# Fitting a helical minibinder to chloroplast IF-1

The surface covered by the binder spanned several strands, the loops between them and a short helix, and it mixed exposed tyrosines with many arginines. It belonged to chloroplastic translation initiation factor IF-1 from flowering plants (Mesangiospermae). The 82-residue minibinder lay across it with helices 1 and 3. All structures and binding outcomes described here were computed from modeled complexes, not measured.

Target sequence: MKEQKWVHEGLITESLPNGMFRVRLDNEDLILGYISGRIRRSFIRILPGDRVKIEVSRYDSTRGRIIYRLRNKDSND

Starting binder sequence: DEEEKKMFKEAMDFMITVLEIYAKEGNPSPREVKLKIKLAEIKREALKNKKDRDEDIEFIIEMYEDILDFLEEILEKIEKNQ

Predicted starting complex, target first:
């Protein structure tokens, strides 16, 4: 039931003054996102150039909730 | 569902307001922040008490959890700087 149906991947292109981020989705759409509380409590910094997963509601396709910073595969090697 | 769309818009507007407070390093009083926390808690609990919660309602609940996380951090910073 709680599948990740509205989860997209994208690239952070810009950090905005109000704490939102501009995200270019893999389908080239540009939207805004805010960092979820789980990410903030984990002290994960989100910077331009990071790839993220962002949840977007069907009620507003222009803004979403950043829920995950994708790991750099090279960090394990 | 127009009711869910309205609830989503309300939660997003609330989040944007909170983010603007956070970003400006503004000086809301502790009382103002506590009132916003109470409002967000009331909204969250009302949604949690719905018997038929769908994915859209769950999304909104998580938005209020995020709102509360931001507001609690703001309150802590204000009281620490007193």
């Amino acid at each position: 039931m709680k599948e990740q149906k509205w989860v997209h991947e994208g690239l952070i292109t810009e950090s905005l003054p109000n704490g939102m981020f501009r995200v270019r989705l893999d389908n080239e759409d540009l939207i805004l996102g805010y960092i979820s509380g789980r990410i903030r409590r984990s002290f994960i910094r989100i910077l331009p150039g990071d790839r993220v997963k962002i949840e977007v509601s069907r009620y507003d396709s222009t803004r979403g909730r950043i829920i995950y910073r994708l790991r750099n595969k090279d960090s394990n090697d | 569902d127009e009711e869910e769309k309205k609830m989503f818009k309300e939660a997003m507007d609330f989040m944007i307001t909170v983010l603007e407070i956070y970003a400006k390093e503004g000086n809301p009083s502790p009382r103002e922040v506590k009132l916003k926390i109470k409002l967000a808690e009331i909204k969250r609990e009302a949604l949690k008490n719905k018997k038929d919660r769908d994915e859209d309602i769950e999304f909104i609940i998580e938005m209020y959890e995020d709102i509360l996380d931001f507001l609690e951090e703001i309150l802590e910073k204000i009281e620490k700087n007193q």

Substitutions always refer to the binder, and each design was made from, and compared with, the best design so far.

## Helix 1 and the binder's N-terminus

The first design, Glu4 to Ile with Met12 to Gln in helix 1, was likely a poorer binder than the start and was dropped. Ile4 still touched the target's Tyr59 but could not hydrogen-bond to it as glutamate had. Gln12 traded packing on the target's Arg63 for a hydrogen bond to Asp60. Either change could have been responsible.

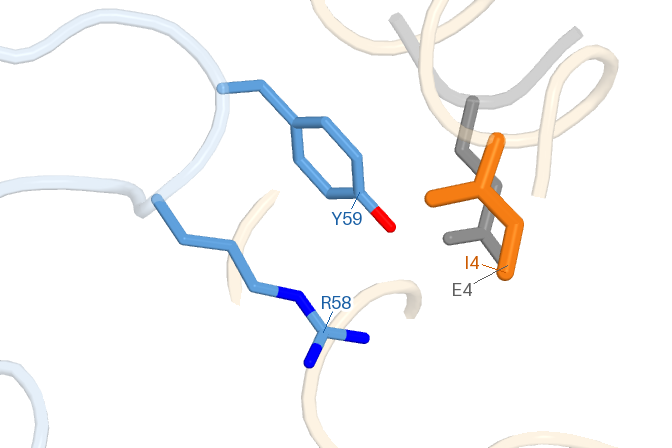
Glu4 to Ile near the target's Arg58 and Tyr59, with the old side chain gray, the new one orange and target residues blue. Each close-up shows one of several predicted models, with close polar atoms joined by dashes; the text goes by what most predictions agree on, which may be fewer bonds.

According to the model, Asp1 to Gly, Lys24 to Arg and Phe70 to Tyr together probably raised affinity, and all were kept. In helix 3, Tyr70 preserved the packing on the target's Arg40, while its added hydroxyl bonded to the backbone of Ile35. Gly1 made a backbone hydrogen bond to the target's Tyr59 as Glu4 lost its own bond there. Position 24 had no steady contact before or after. The new bonds were plausible contributors, though neither was tested alone.

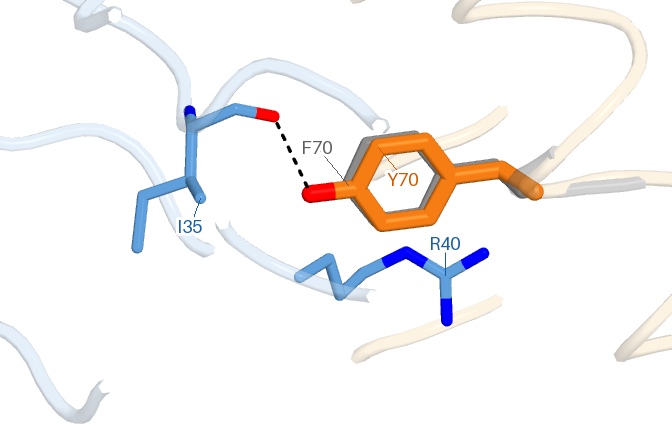
Phe70 to Tyr beside the target's Ile35 and Arg40.

## Helix 3 and the target's arginines

With Glu62 to Gln in helix 3, predicted binding held steady, and the substitution was not adopted. The neutral amide gave up a salt bridge to the target's Arg65 and only grazed it, suggesting that this charge pair contributed little.

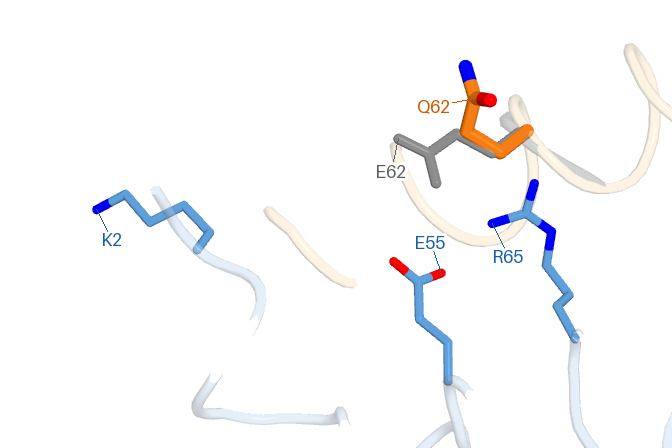
Glu62 to Gln with the target's Lys2, Glu55 and Arg65.

Combining Met12 to Pro, Glu62 to Leu and Met63 to Ser gave what was likely a far poorer binder, which was discarded. Pro12 lost methionine's contact with the target's Tyr34. Leu62 replaced the salt bridge to the target's Arg65 with packing, and Ser63 left Arg65 to hydrogen-bond with Tyr34. Several contacts with the target's Tyr59 also disappeared. Proline lacks the backbone NH that a helix needs, so distortion of helix 1 was one possible cause.

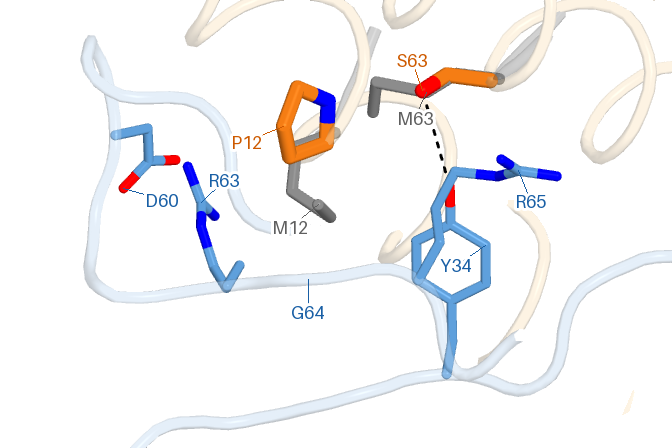
Met12 to Pro and Met63 to Ser with the target's Tyr34, Asp60, Arg63, Gly64 and Arg65.

In the model, Glu73 to Met in helix 3 probably increased affinity, and it was carried forward. The salt bridge to the target's Arg40 gave way to packing on both Arg40 and Arg41, and the binder's Asp69 gained a backbone hydrogen bond to Arg41. Arginine has a hydrocarbon stem beneath its charged tip, and covering these stems may have been worth more than an exposed charge pair.

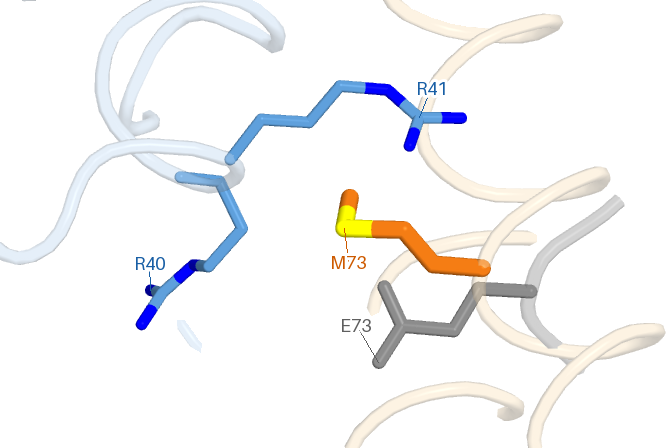
Glu73 to Met beside the target's Arg40 and Arg41.

## The Tyr59 loop and the target's helix

When Asp1 was restored (Gly1 to Asp) alongside Glu4 to Ser and Lys5 to Pro, predicted binding stayed level, and the design was set aside. Position 1 lost its hydrogen bond to the target's Tyr59, but Ser4 and Pro5 still rested against that residue. Proline was probably tolerated because the first turn of a helix does not need its NH.

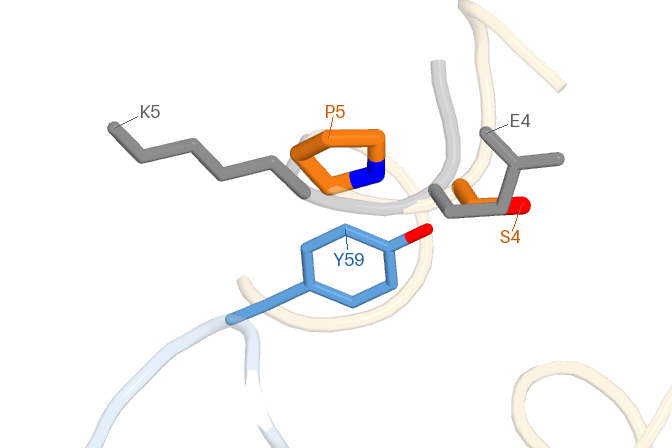
Glu4 to Ser and Lys5 to Pro beside the target's Tyr59.

Met63 to Trp with Asp69 to Ser, both in helix 3, likely made a much poorer binder and was not kept. Trp63 pressed on the target's Tyr34, which methionine had only brushed, while the binder's Phe59 lost contact with the target's Val56 and Arg65. Ser69 hydrogen-bonded to the target's Arg41 but gave up the salt bridge and the packing on Gly37. The bulky indole may have displaced the helix, although the two effects could not be separated.

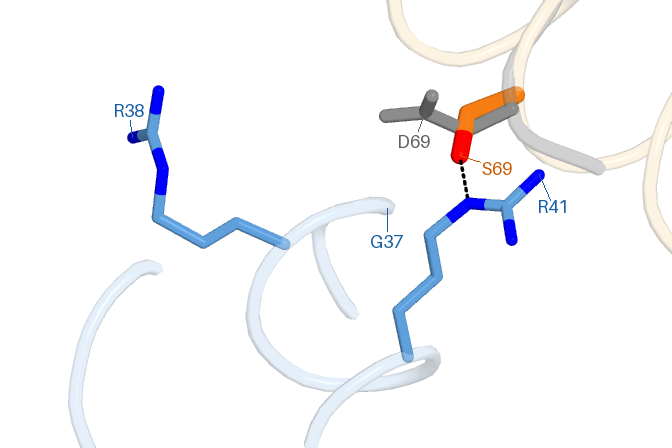
Asp69 to Ser with the target's Gly37, Arg38 and Arg41.

The model indicated that Phe8 to Tyr with Leu19 to Val, both in helix 1, probably strengthened binding, and the pair was retained. Tyr8 touched the target's Tyr59 as well as Ser57 and Asp60. The shorter Val19 left the target's Met20 and Tyr34 for its Gly19. The binder's Ile16 now reached the target's Met20 and Arg63, and its Glu20 reached Asn18, suggesting that the helix had settled more snugly.

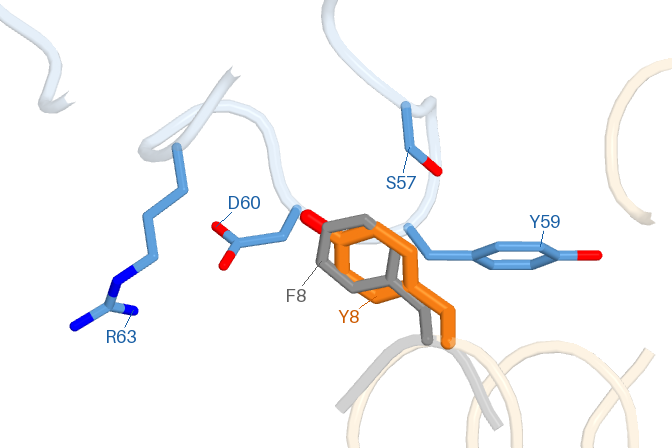
Phe8 to Tyr with the target's Ser57, Tyr59, Asp60 and Arg63.

After Gly1 to Phe alone, predicted binding fell sharply, so glycine stayed. Packing on the target's Tyr59 replaced the backbone hydrogen bond. That bond had also been lost with Asp1 without an overall penalty, so the contacts did not fully explain the fall. A large hydrophobic group may have suited this terminus poorly.

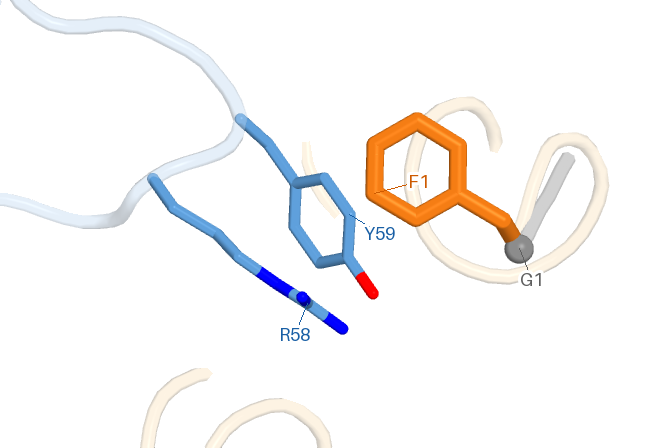
Gly1 to Phe near the target's Arg58 and Tyr59.

## The middle of the interface

Asp66 to Ser in helix 3 was likely on par with the best design so far and was not adopted. Serine kept the hydrogen bond to the backbone of the target's Gly37 but lost the contacts with Tyr34 and Ser36 and the salt bridge to Arg65. The binder's Phe59 gained packing and a backbone hydrogen bond with Arg65, perhaps compensating.

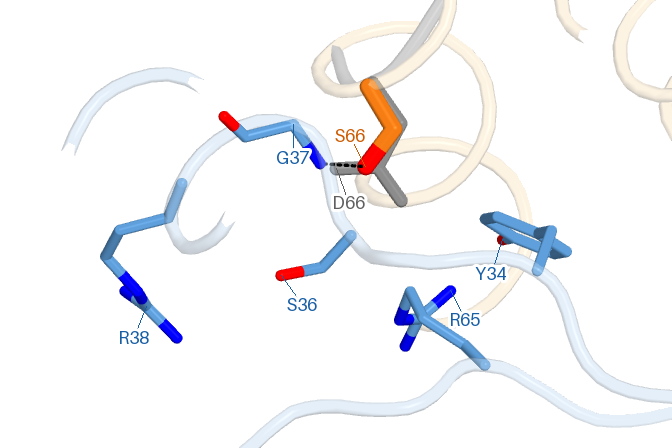
Asp66 to Ser with the target's Tyr34, Ser36, Gly37, Arg38 and Arg65.

By the model's estimate, Gly1 to Leu, Phe59 to Gly and Tyr70 to Trp probably lowered affinity greatly, and the design was rejected. Leu1 scarcely reached the target's Tyr59. Gly59, which also favors helices poorly, lost all of phenylalanine's packing on the target's Glu55, Val56 and Ser57. Trp70 kept the bond to the backbone of the target's Ile35 but lost the one to Arg40. New polar contacts from helix 1 evidently could not offset the combined losses.

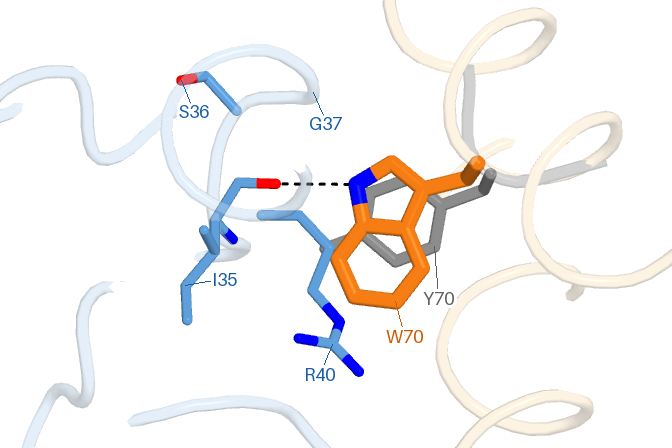
Tyr70 to Trp with the target's Ile35, Ser36, Gly37 and Arg40.

Ile16 to Met with Glu20 to Ala left predicted binding about where it was, and neither was kept. Met16 stayed on the target's Arg63 but left its Met20, and Ala20 only skimmed Asn18. This stretch of helix 1 appeared forgiving.

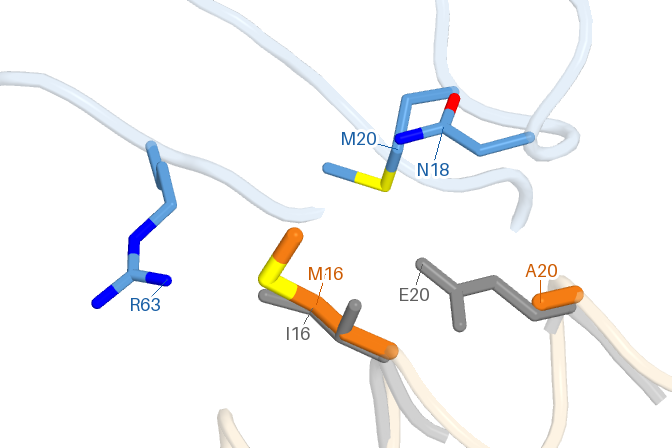
Ile16 to Met and Glu20 to Ala with the target's Asn18, Met20 and Arg63.

Met15 to Ile in helix 1 likely bound as well as the best design so far and was also set aside. Both hydrophobic side chains lay against the target's Tyr34, and the lost contact between the binder's Ile16 and the target's Met20 carried no evident cost.

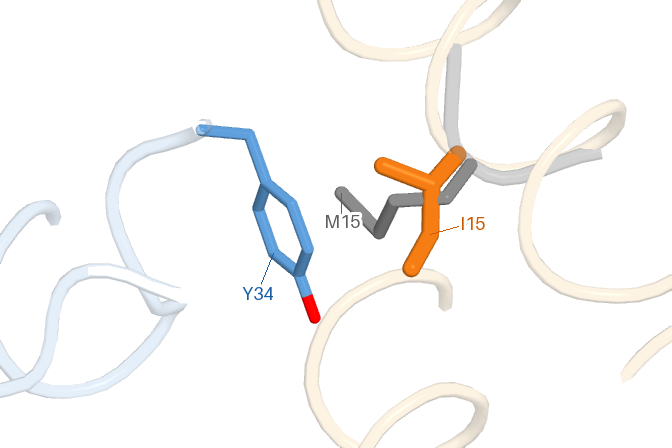
Met15 to Ile beside the target's Tyr34.

According to the model, Gly1 to Leu, Tyr22 to Trp and Asp66 to Arg probably weakened binding severely, and they were discarded. No reliable binding arrangement emerged, so new contacts could not be assigned. Previously, Tyr22 had rested on the target's Arg40, and Asp66 had paired with Arg65. Arginine at 66 may have brought crowding and charge repulsion, but the other substitutions were also suspects.

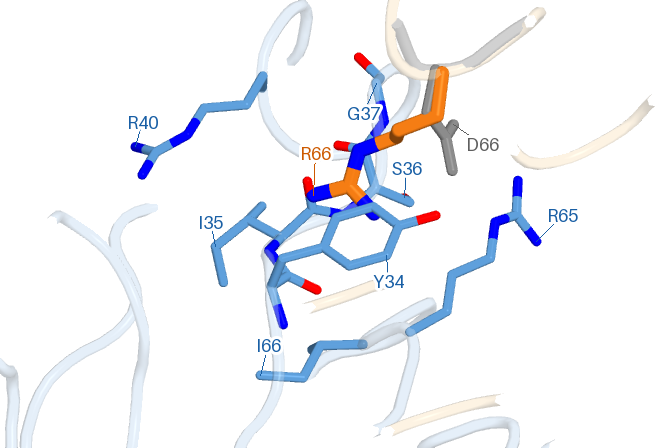
Asp66 to Arg, laid onto the earlier design's pose, with the target's Tyr34, Ile35, Ser36, Gly37, Arg40, Arg65 and Ile66.

## Around the target's Asn18, Arg41 and Asp60

With Val19 to Pro, Lys50 to Arg and Asp69 to Val, predicted binding dropped, and the design was not kept. Pro19 shifted from the target's Gly19 to Asn18, and the binder's Tyr22 lost contact with the target's Arg40, consistent with a disturbed helix 1. Val69 still packed on the target's Gly37 and Arg41, without the salt bridge. Loop position 50 made no lasting contact in either form.

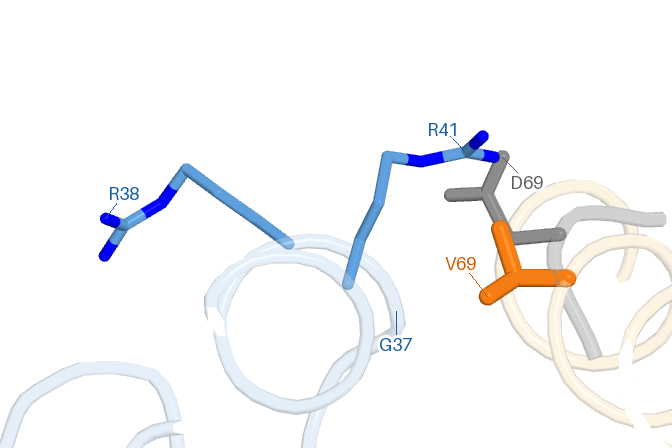
Asp69 to Val with the target's Gly37, Arg38 and Arg41.

Glu20 to Met in helix 1 was likely an equivalent binder and was not adopted. Methionine touched the target's Asn18 as glutamate had, so charge seemed unimportant there.

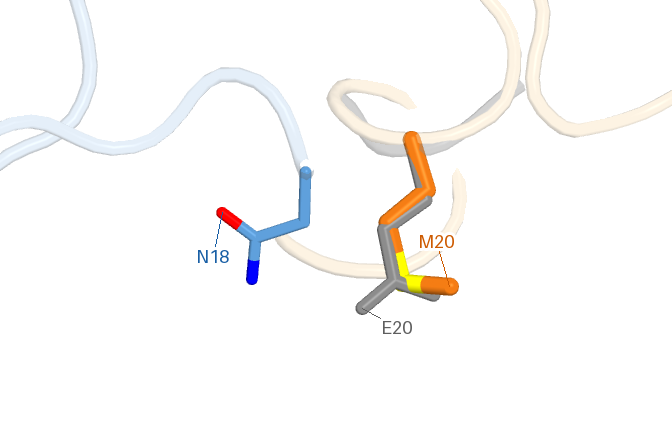
Glu20 to Met beside the target's Asn18.

In the model, Lys9 to Phe, Glu62 to Ala and Asp69 to Val together probably improved affinity, and all were kept. In helix 1, Phe9 packed on the target's Asp60, where lysine had made no steady contact, and the neighboring Tyr8 gained a hydrogen bond to Asp60. Ala62 and Val69 gave up salt bridges to the target's Arg65 and Arg41, although Val69 kept its packing. The binder's Phe59 regained the target's Arg65, and Met73 reached Phe43. Broader packing may have outweighed the lost charges. Valine's presence here also suggested that Pro19 had been the liability in the earlier combination.

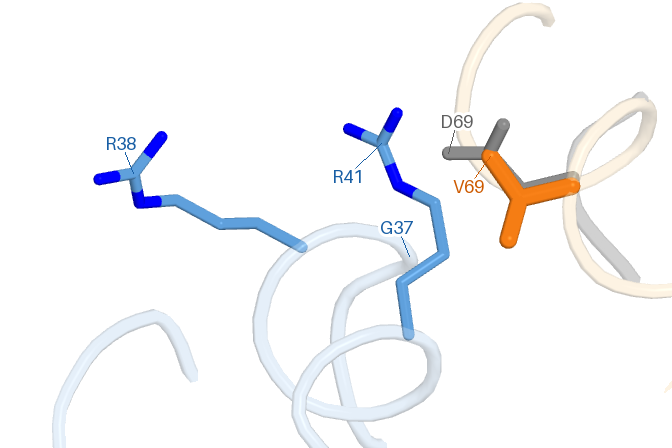
Asp69 to Val beside the target's Gly37, Arg38 and Arg41.

## The whole interface

This last design was the best overall, with a confidently modeled interface and predicted binding far better than the start.

Final binder sequence: GEEEKKMYFEAMDFMITVVEIYAREGNPSPREVKLKIKLAEIKREALKNKKDRDEDIEFIIAMYEDILVYLEMILEKIEKNQ

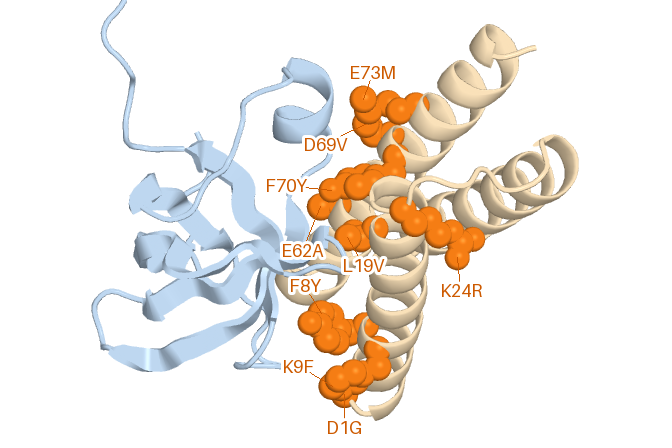
The final complex, with the target pale blue, the binder pale orange and side chains that differ from the start shown as orange spheres.

The predictions favored a binder that covered this arginine-rich surface with nonpolar side chains and well-placed hydrogen bonds. The clearest case was methionine at 73, against the target's Arg40. Salt bridges from binder positions 62, 66 and 69 each appeared dispensable.

With less certainty, because they changed in combination, the predictions favored tyrosine at 70 for the target's Ile35 backbone and Arg40, aromatic residues at 8 and 9 around its Asp60, valine at 19, and phenylalanine at 59 over its Glu55 to Ser57. Medium-sized hydrophobic residues at 12 and 15 suited the target's Tyr34, a small polar residue at 66 suited the backbone of its Gly37, and position 20 was permissive.

The predictions argued directly against phenylalanine at position 1. Leucine there, proline within helix 1 beyond its first turn, glycine at 59, tryptophan at 63 and arginine at 66 appeared only in combinations predicted to bind worse, making them choices to avoid until tested alone.